The target is glycine cleavage system H protein from Betaproteobacteria, possibly a single domain of it.

Target sequence: MTTVAGHPFPEGLHYLVEHDVWAELADDGTARVGITAMGIALSGEVYMCRPKPVGLAIAQGRAIAVVELAKSIVSVKCPVGGTVVEVNEALADAPEWVHREPYGRGWIARLRLADWAADAPQLVHGAAVEPAMREHARLMQLA

Starting nanobody (VHH) sequence: DVQLVESGGGLVQPGGSLRLSCAASESISNAWYNAWYRQGPGEQRELVAVIRSSGRTNYADSVKGRFTISRDNAKNMVYLLMSNLRPEDTAVYYCNRDALEPWGQGTQVTVSS

Here is the predicted structure of the unmutated complex.
Amino acid sequence: MTTVAGHPFPEGLHYLVEHDVWAELADDGTARVGITAMGIALSGEVYMCRPKPVGLAIAQGRAIAVVELAKSIVSVKCPVGGTVVEVNEALADAPEWVHREPYGRGWIARLRLADWAADAPQLVHGAAVEPAMREHARLMQLA
Amino acid sequence: DVQLVESGGGLVQPGGSLRLSCAASESISNAWYNAWYRQGPGEQRELVAVIRSSGRTNYADSVKGRFTISRDNAKNMVYLLMSNLRPEDTAVYYCNRDALEPWGQGTQVTVSS
Repeated sequence: MTTVAGHPFPEGLHYLVEHDVWAELADDGTARVGITAMGIALSGEVYMCRPKPVGLAIAQGRAIAVVELAKSIVSVKCPVGGTVVEVNEALADAPEWVHREPYGRGWIARLRLADWAADAPQLVHGAAVEPAMREHARLMQLA
Repeated sequence: DVQLVESGGGLVQPGGSLRLSCAASESISNAWYNAWYRQGPGEQRELVAVIRSSGRTNYADSVKGRFTISRDNAKNMVYLLMSNLRPEDTAVYYCNRDALEPWGQGTQVTVSS
């Protein structure tokens, strides 16, 4: 568990740093996606989280979900490209899991990866996470 | 493709009550969220109240305790009961599902003495 500016970044995830999103690869060619704890801290309380529907093809960096905050509607950018194969149905009733357990019950969607080799260079993982997130936090004036 | 039509707005004195209605052209049961928003002059549209598919509700702090959102799935209706109205509640009120476009024309609520 890496911690930057007081926010956790679990080991084994891939991060699209500038959009505050994570991907968890599975061994079956899919990945779960969600928002980082640091990204949620910048956004505040989540009142709605509506993922794109199952079957939709999403390119890396395009919207995977819409999140409602107190005074704004925000697009959640997808860290990977693929086709949505599962959405977190619990968010229909309990969107607060997005900020209460961003790496657990707050996962948003699962995608079947279209081209991992093309997407992976844009993601940060392993030992590179701490310095990348430290710079990101500095730019967002969190540190 | 679902059309949402707001109604029930009007002019009311401070402390008064209004009930807004949102009529949907099709079933609202597939929506995860049905919500009311408002937009005052020169302001951004803001969330007022949301009712989730389970029936759980959330309210903006500024209206908590005064406004009540409800729905009738059989009639495809969403309601906003507004009580103890204040001049700062003056706005165009919009209903929406899942925060999707397009937005309706809204219904004007004006609270003034």

Every structure and effect described here comes from computational prediction, and none has been measured.

## Round 1: R52->K

Binder residue R52 (numbered sequentially along the chain) sits in CDR2. It packs against target D93 and P95, hydrogen bonds to the D93 backbone and forms a salt bridge with E96. Model output for R52->K shows improved binding to the target.

Lysine still lies against D93 and P95 but makes neither polar link, so the contacts do not explain the gain. It does keep a positive charge beside an acidic stretch of target helix. This variant becomes the parent, the best design so far and the base for the next change.

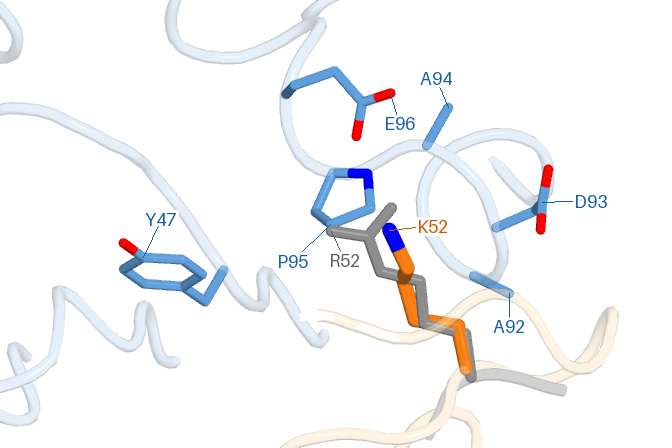
R52->K near target D93, P95 and E96, with the old side chain in gray, the new one in orange and target residues in blue. Only one of the repeated predictions is pictured each time, with dashes for its possible hydrogen bonds; a bond that most other predictions lack is treated as absent in the text.

## Round 2: Y33->I

In CDR1, Y33 contacts target M48, C49, R50, A92 and P95 and hydrogen bonds to the backbone of C49 and L91. When introduced into this binder, Y33->I is predicted to impair binding severely.

The variant has no reliable placement on the target. Isoleucine is shorter and lacks a hydroxyl, so it probably cannot reach or satisfy those backbone groups. Y33 stays.

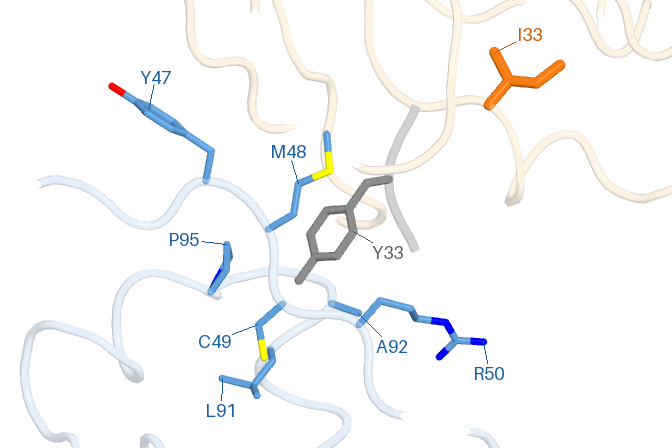
Y33->I overlaid on the parent's pose, with target M48, C49, L91 and A92.

## Round 3: D98->G

D98, in CDR3, rests against target R50 and forms a salt bridge with it. As a result of D98->G, much of the predicted affinity toward the target is lost.

The model cannot settle on a bound arrangement. Glycine leaves R50 without its charge partner and may also loosen the CDR3 loop. The parent keeps D98.

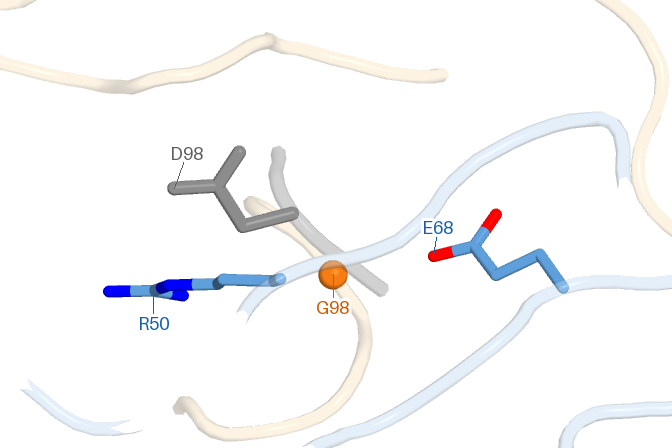
D98->G with target R50 and E68.

## Round 4: W32->L

W32 of CDR1 spreads over target R50, P51, V87, E89, L91 and A92. Model output for W32->L indicates greatly impaired binding.

No trustworthy complex emerges. Leucine is hydrophobic too, but it is probably too small to cover a patch that runs from the target's strands to its helix, as the broad indole ring does. The change is dropped.

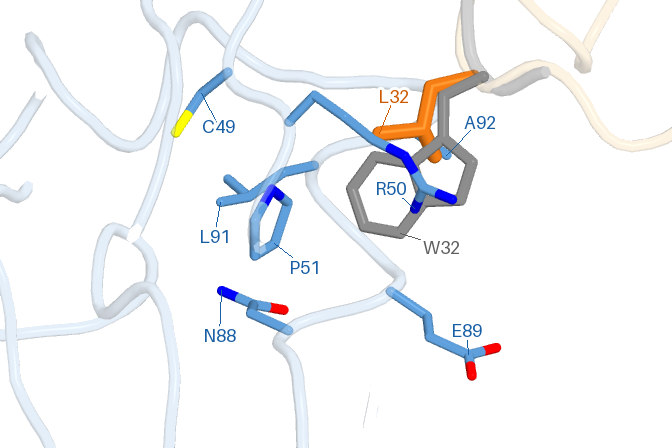
W32->L overlaid on the parent's pose, with target R50, P51, E89, L91 and A92.

## Round 5: Y33->W

This round puts a larger aromatic in place of Y33, which packs between target M48 and A92 and bonds to the C49 and L91 backbone. In this binder, Y33->W is computed to impair binding heavily.

How the variant would sit is uncertain. An aromatic ring alone is evidently not enough, perhaps because tryptophan is wider and has no hydroxyl at its tip. Tyrosine is retained.

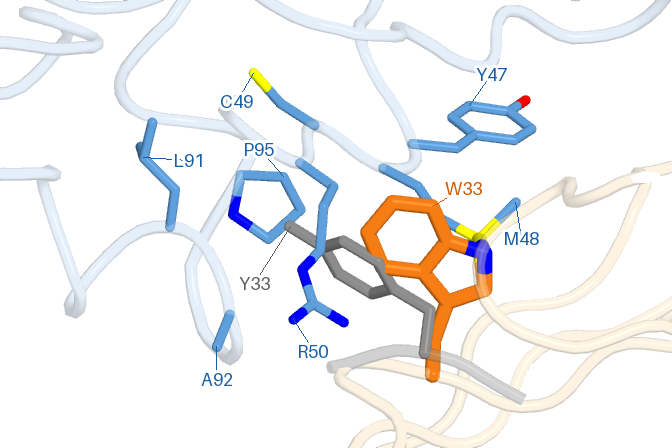
Y33->W among target M48, C49, R50, L91 and A92.

## Round 6: N34->M

N34 follows Y33 in CDR1 and has no consistent contact with the target. With N34->M, affinity toward the target is gained in the prediction.

Methionine also stays off the target, although binder K52 now forms a salt bridge with target E96. The effect appears indirect: a hydrophobic side chain here may pack better within the nanobody and steady the loop carrying W32 and Y33. The parent now has K52 and M34.

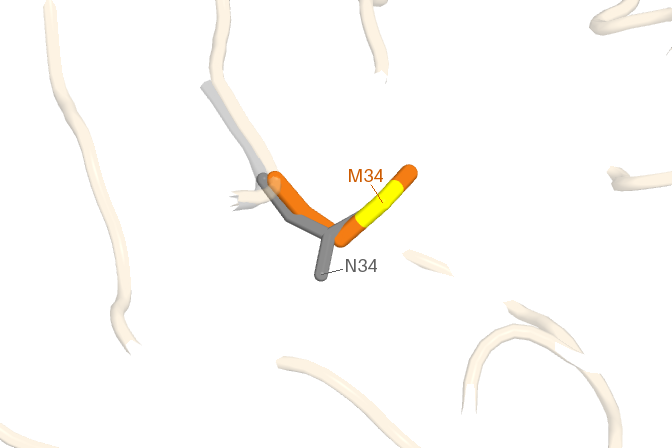
N34->M, with no target residue close enough to be drawn.

## Round 7: K52->Y

In the current parent, K52 of CDR2 lies on target D93 and P95 and pairs with E96. The model reports sharply impaired binding for K52->Y.

It finds no convincing way to seat the variant. Tyrosine removes the positive charge next to the target's acidic residues and replaces a flexible chain with a rigid ring, either of which could be the cause. K52 remains.

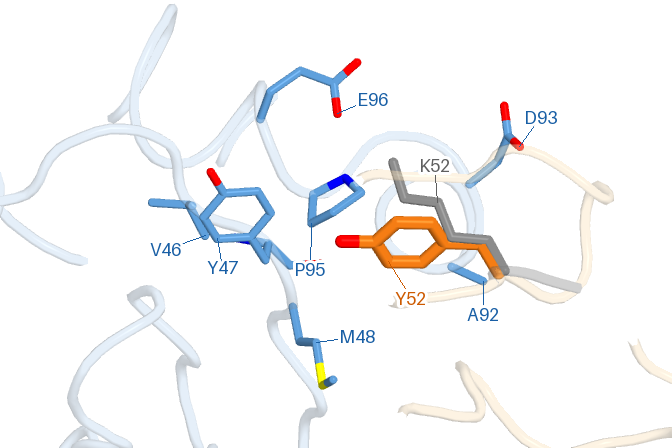
K52->Y overlaid on the parent's pose, with target D93, P95 and E96.

## Round 8: Y33->I

The change from round 2 returns, now alongside M34. Y33 here touches target M48, C49, A92 and P95 and still bonds to the C49 and L91 backbone. Introduced into this parent, Y33->I is again predicted to weaken binding drastically.

The placement is as unreliable as before, which suggests that the benefit of M34 cannot make up for the missing tyrosine. The parent is unchanged.

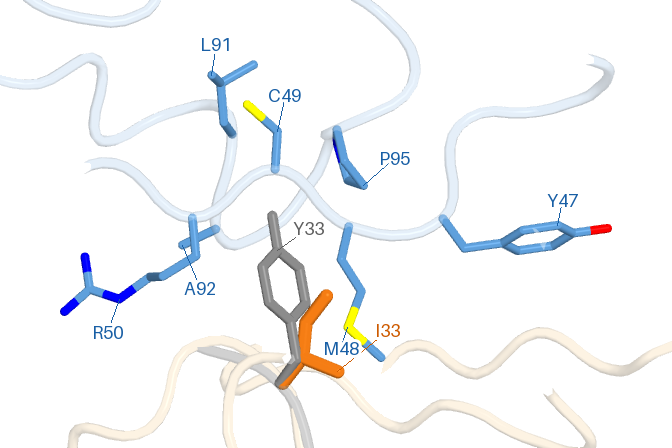
Y33->I overlaid on the parent's pose, with target M48, C49, L91 and P95.

## Round 9: A99->L

A99 in CDR3 touches only target I73. As a result of A99->L, modelled affinity toward the target is gained.

Leucine keeps I73 and extends to M48, V66, V67 and E68, likely filling a mostly hydrophobic patch on the target's strands that alanine leaves open. Binder L47 picks up target M48 and gives up its packing and backbone hydrogen bond with A70. The salt bridge from binder K52 to target E96 also disappears, so it seems dispensable. L99 joins K52 and M34 in the parent.

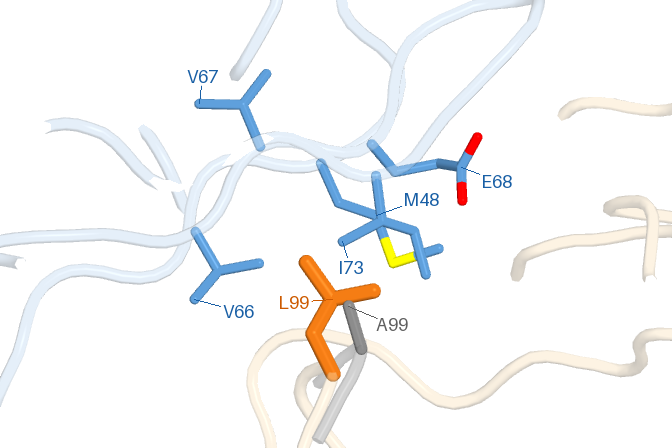
A99->L with target M48, V66, V67, E68 and I73.

## Round 10: K52->H

K52 now packs on target D93 and P95 without a salt bridge. Model output for K52->H points to much weaker binding.

The complex is not predicted with confidence. Histidine is mostly uncharged at neutral pH and, like tyrosine, carries a ring. Taken together, the variants suggest that position 52 needs a long, flexible, positive side chain even when no direct ion pair forms. Lysine is kept.

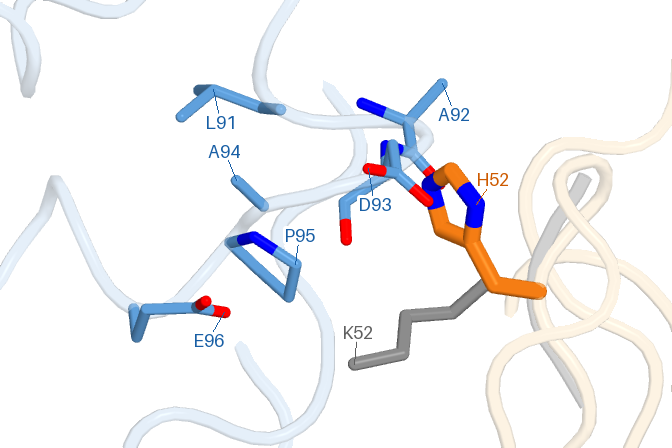
K52->H overlaid on the parent's pose, with target D93, P95 and E96.

## Round 11: S53->G

S53 in CDR2 only grazes target A92. When introduced into this binder, S53->G has essentially no effect on predicted binding.

Glycine makes no lasting contact, and the neighboring binder residue S54 stops packing against target D93. The serine at 53 probably contributes little at this edge of the interface. With no clear gain, the change is not adopted.

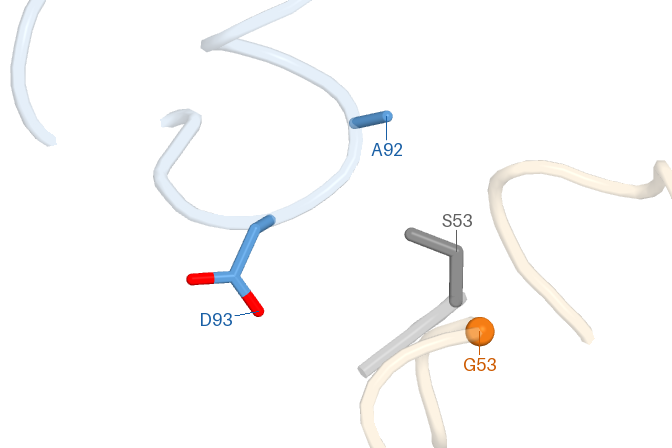
S53->G beside target A92 and D93.

## Round 12: Y33->K

Y33 of CDR1 contacts target M48, C49, R50 and A92 in this parent and retains its hydrogen bonds to the C49 and L91 backbone. Following Y33->K, computed affinity falls steeply.

No dependable binding mode results. Lysine has length and can donate hydrogen bonds, but it would bring a positive charge into a largely nonpolar site near R50. With isoleucine and tryptophan also faring poorly, the site seems to need tyrosine's ring and hydroxyl together. Y33 stays.

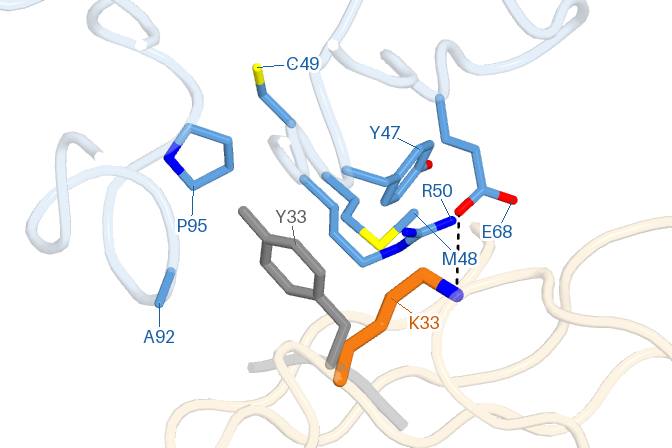
Y33->K among target M48, C49, R50 and A92.

## Round 13: D98->W

D98 in CDR3 still packs against target R50 and pairs with its charge. For D98->W, the model gives strongly impaired binding.

The variant's position on the target is unresolved. Tryptophan can stack on arginine in principle, but there is no sign of that compensating here. Since both a tiny and a bulky neutral residue do badly, the lost negative charge is the likeliest shared cause. D98 is retained.

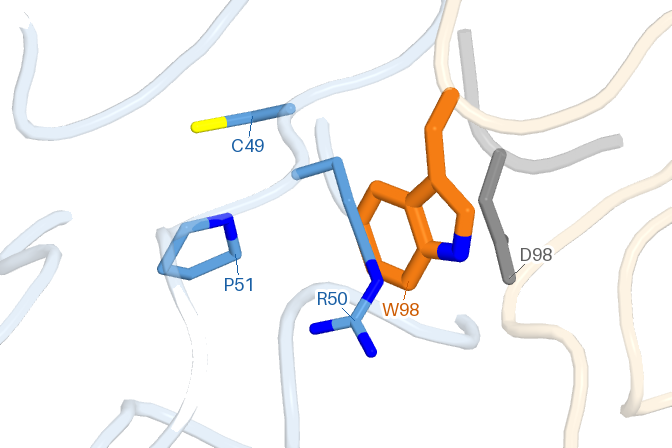
D98->W overlaid on the parent's pose, with target C49, R50 and P51.

## Round 14: S54->N

S54 of CDR2 sits against target D93 and hydrogen bonds to it. Placed in this binder, S54->N is expected to impair binding.

Asparagine still touches D93 but loses the hydrogen bond, perhaps because its longer side chain puts the donor out of position. Binder L47 regains its packing and backbone hydrogen bond with target A70, which is not enough to compensate. The parent keeps serine.

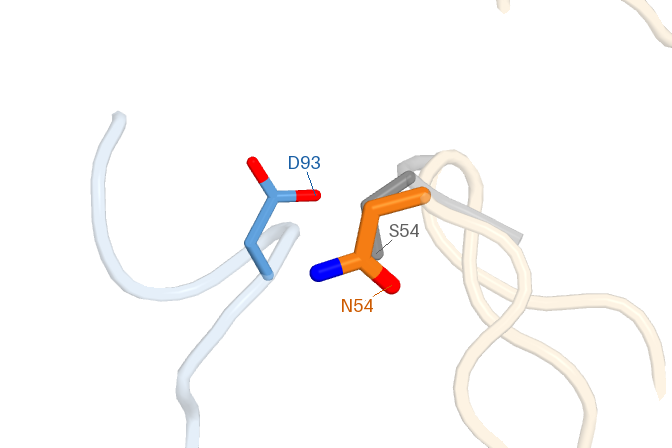
S54->N next to target D93.

## Round 15: N58->H

N58, at the end of CDR2, packs against target Y47. As a result of N58->H, predicted affinity is neither appreciably gained nor lost.

Histidine rests on Y47 as well, so either flat polar group seems adequate there. Elsewhere, binder K52 gains a hydrogen bond to the target D93 backbone, while binder S54 no longer packs on D93. N58 remains in the parent.

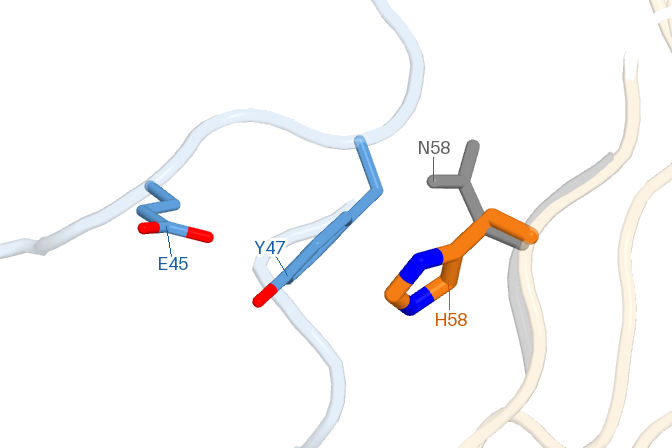
N58->H with target E45 and Y47.

## Round 16: S54->G

This change removes the side chain of S54, which packs on target D93 and hydrogen bonds to it. Model output for S54->G shows binding about unaltered.

Glycine bonds to D93 through its own backbone. Binder S53 also packs on target A92 and forms a backbone hydrogen bond with it, and binder L47 touches target A70. Set beside asparagine, this suggests that a small residue preserving a hydrogen bond to D93 is sufficient. The parent stays as it is.

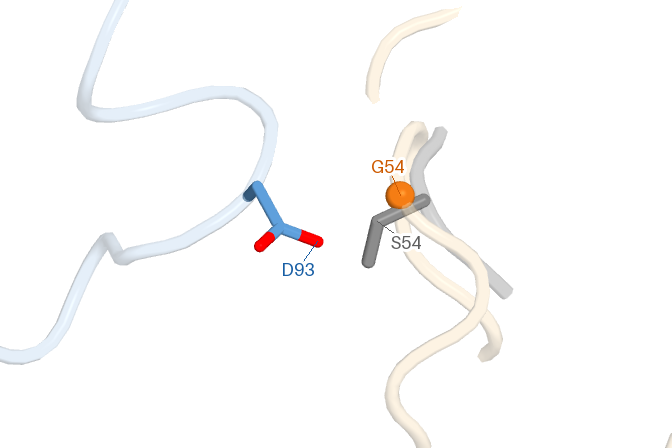
S54->G next to target D93.

## Round 17: L100->D

L100 follows L99 in CDR3 and makes no persistent contact with the target. When introduced into this binder, L100->D is predicted to impair binding severely.

The model offers no credible complex, and direct contacts cannot account for that. Leucine may support the loop that presents D98 and L99, or an added negative charge may be unwelcome near them. The change is discarded.

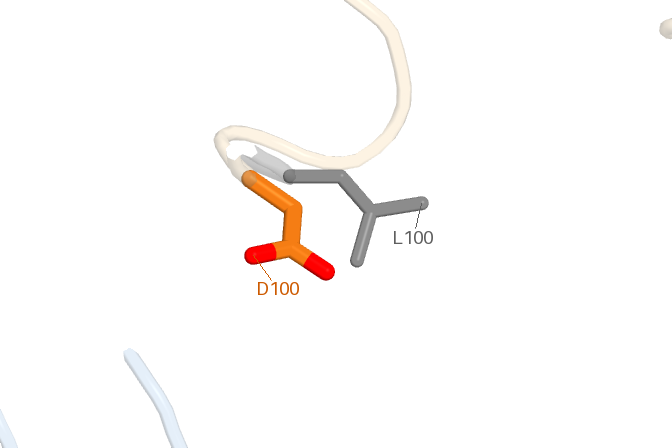
L100->D overlaid on the parent's pose, with no target residue close enough to be drawn.

## What the target wants

The best design overall is the parent from round 9, carrying N34->M/R52->K/A99->L. Its predicted binding is far better than that of the starting nanobody, and its interface is modelled with confidence.

Final sequence: DVQLVESGGGLVQPGGSLRLSCAASESISNAWYMAWYRQGPGEQRELVAVIKSSGRTNYADSVKGRFTISRDNAKNMVYLLMSNLRPEDTAVYYCNRDLLEPWGQGTQVTVSS

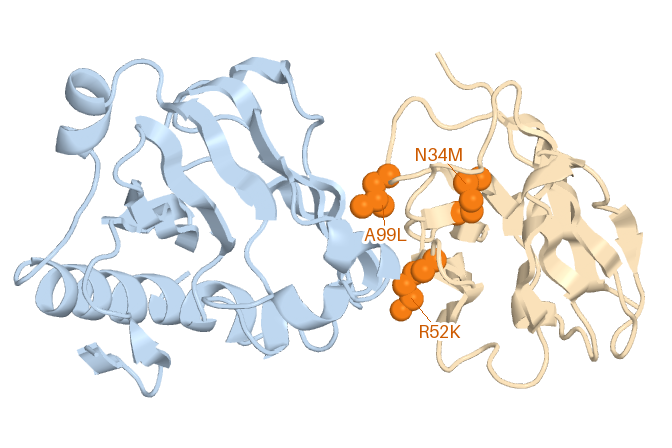
The whole final complex, with the target in pale blue, the binder in pale orange and the side chains that differ from the start as orange spheres.

The predictions favor a specific aromatic pair in CDR1: W32 covering the target around P51, V87 and L91, and Y33 packing on M48 while bonding to the C49 and L91 backbone. In CDR3 they favor an acidic residue at 98 facing target R50, and leucine over alanine at 99 to fill the patch around target M48, V66 and I73.

Against the target's acidic helix, they favor a flexible positive residue at binder position 52, preferably lysine, and a small residue at 54 that can hydrogen bond to target D93. Positions 53 and 58 tolerate the changes tried. Binder R56 pairs with target D93 and E96, and binder Y37, L47, V50 and W103 pack on the target's strands, but these positions are untested.

Residues off the interface also count, with methionine favored at 34 and leucine at 100. The changes to avoid, by these predictions, are shrinking W32, replacing Y33, removing the charge of D98, and placing a ring at 52, asparagine at 54 or aspartate at 100.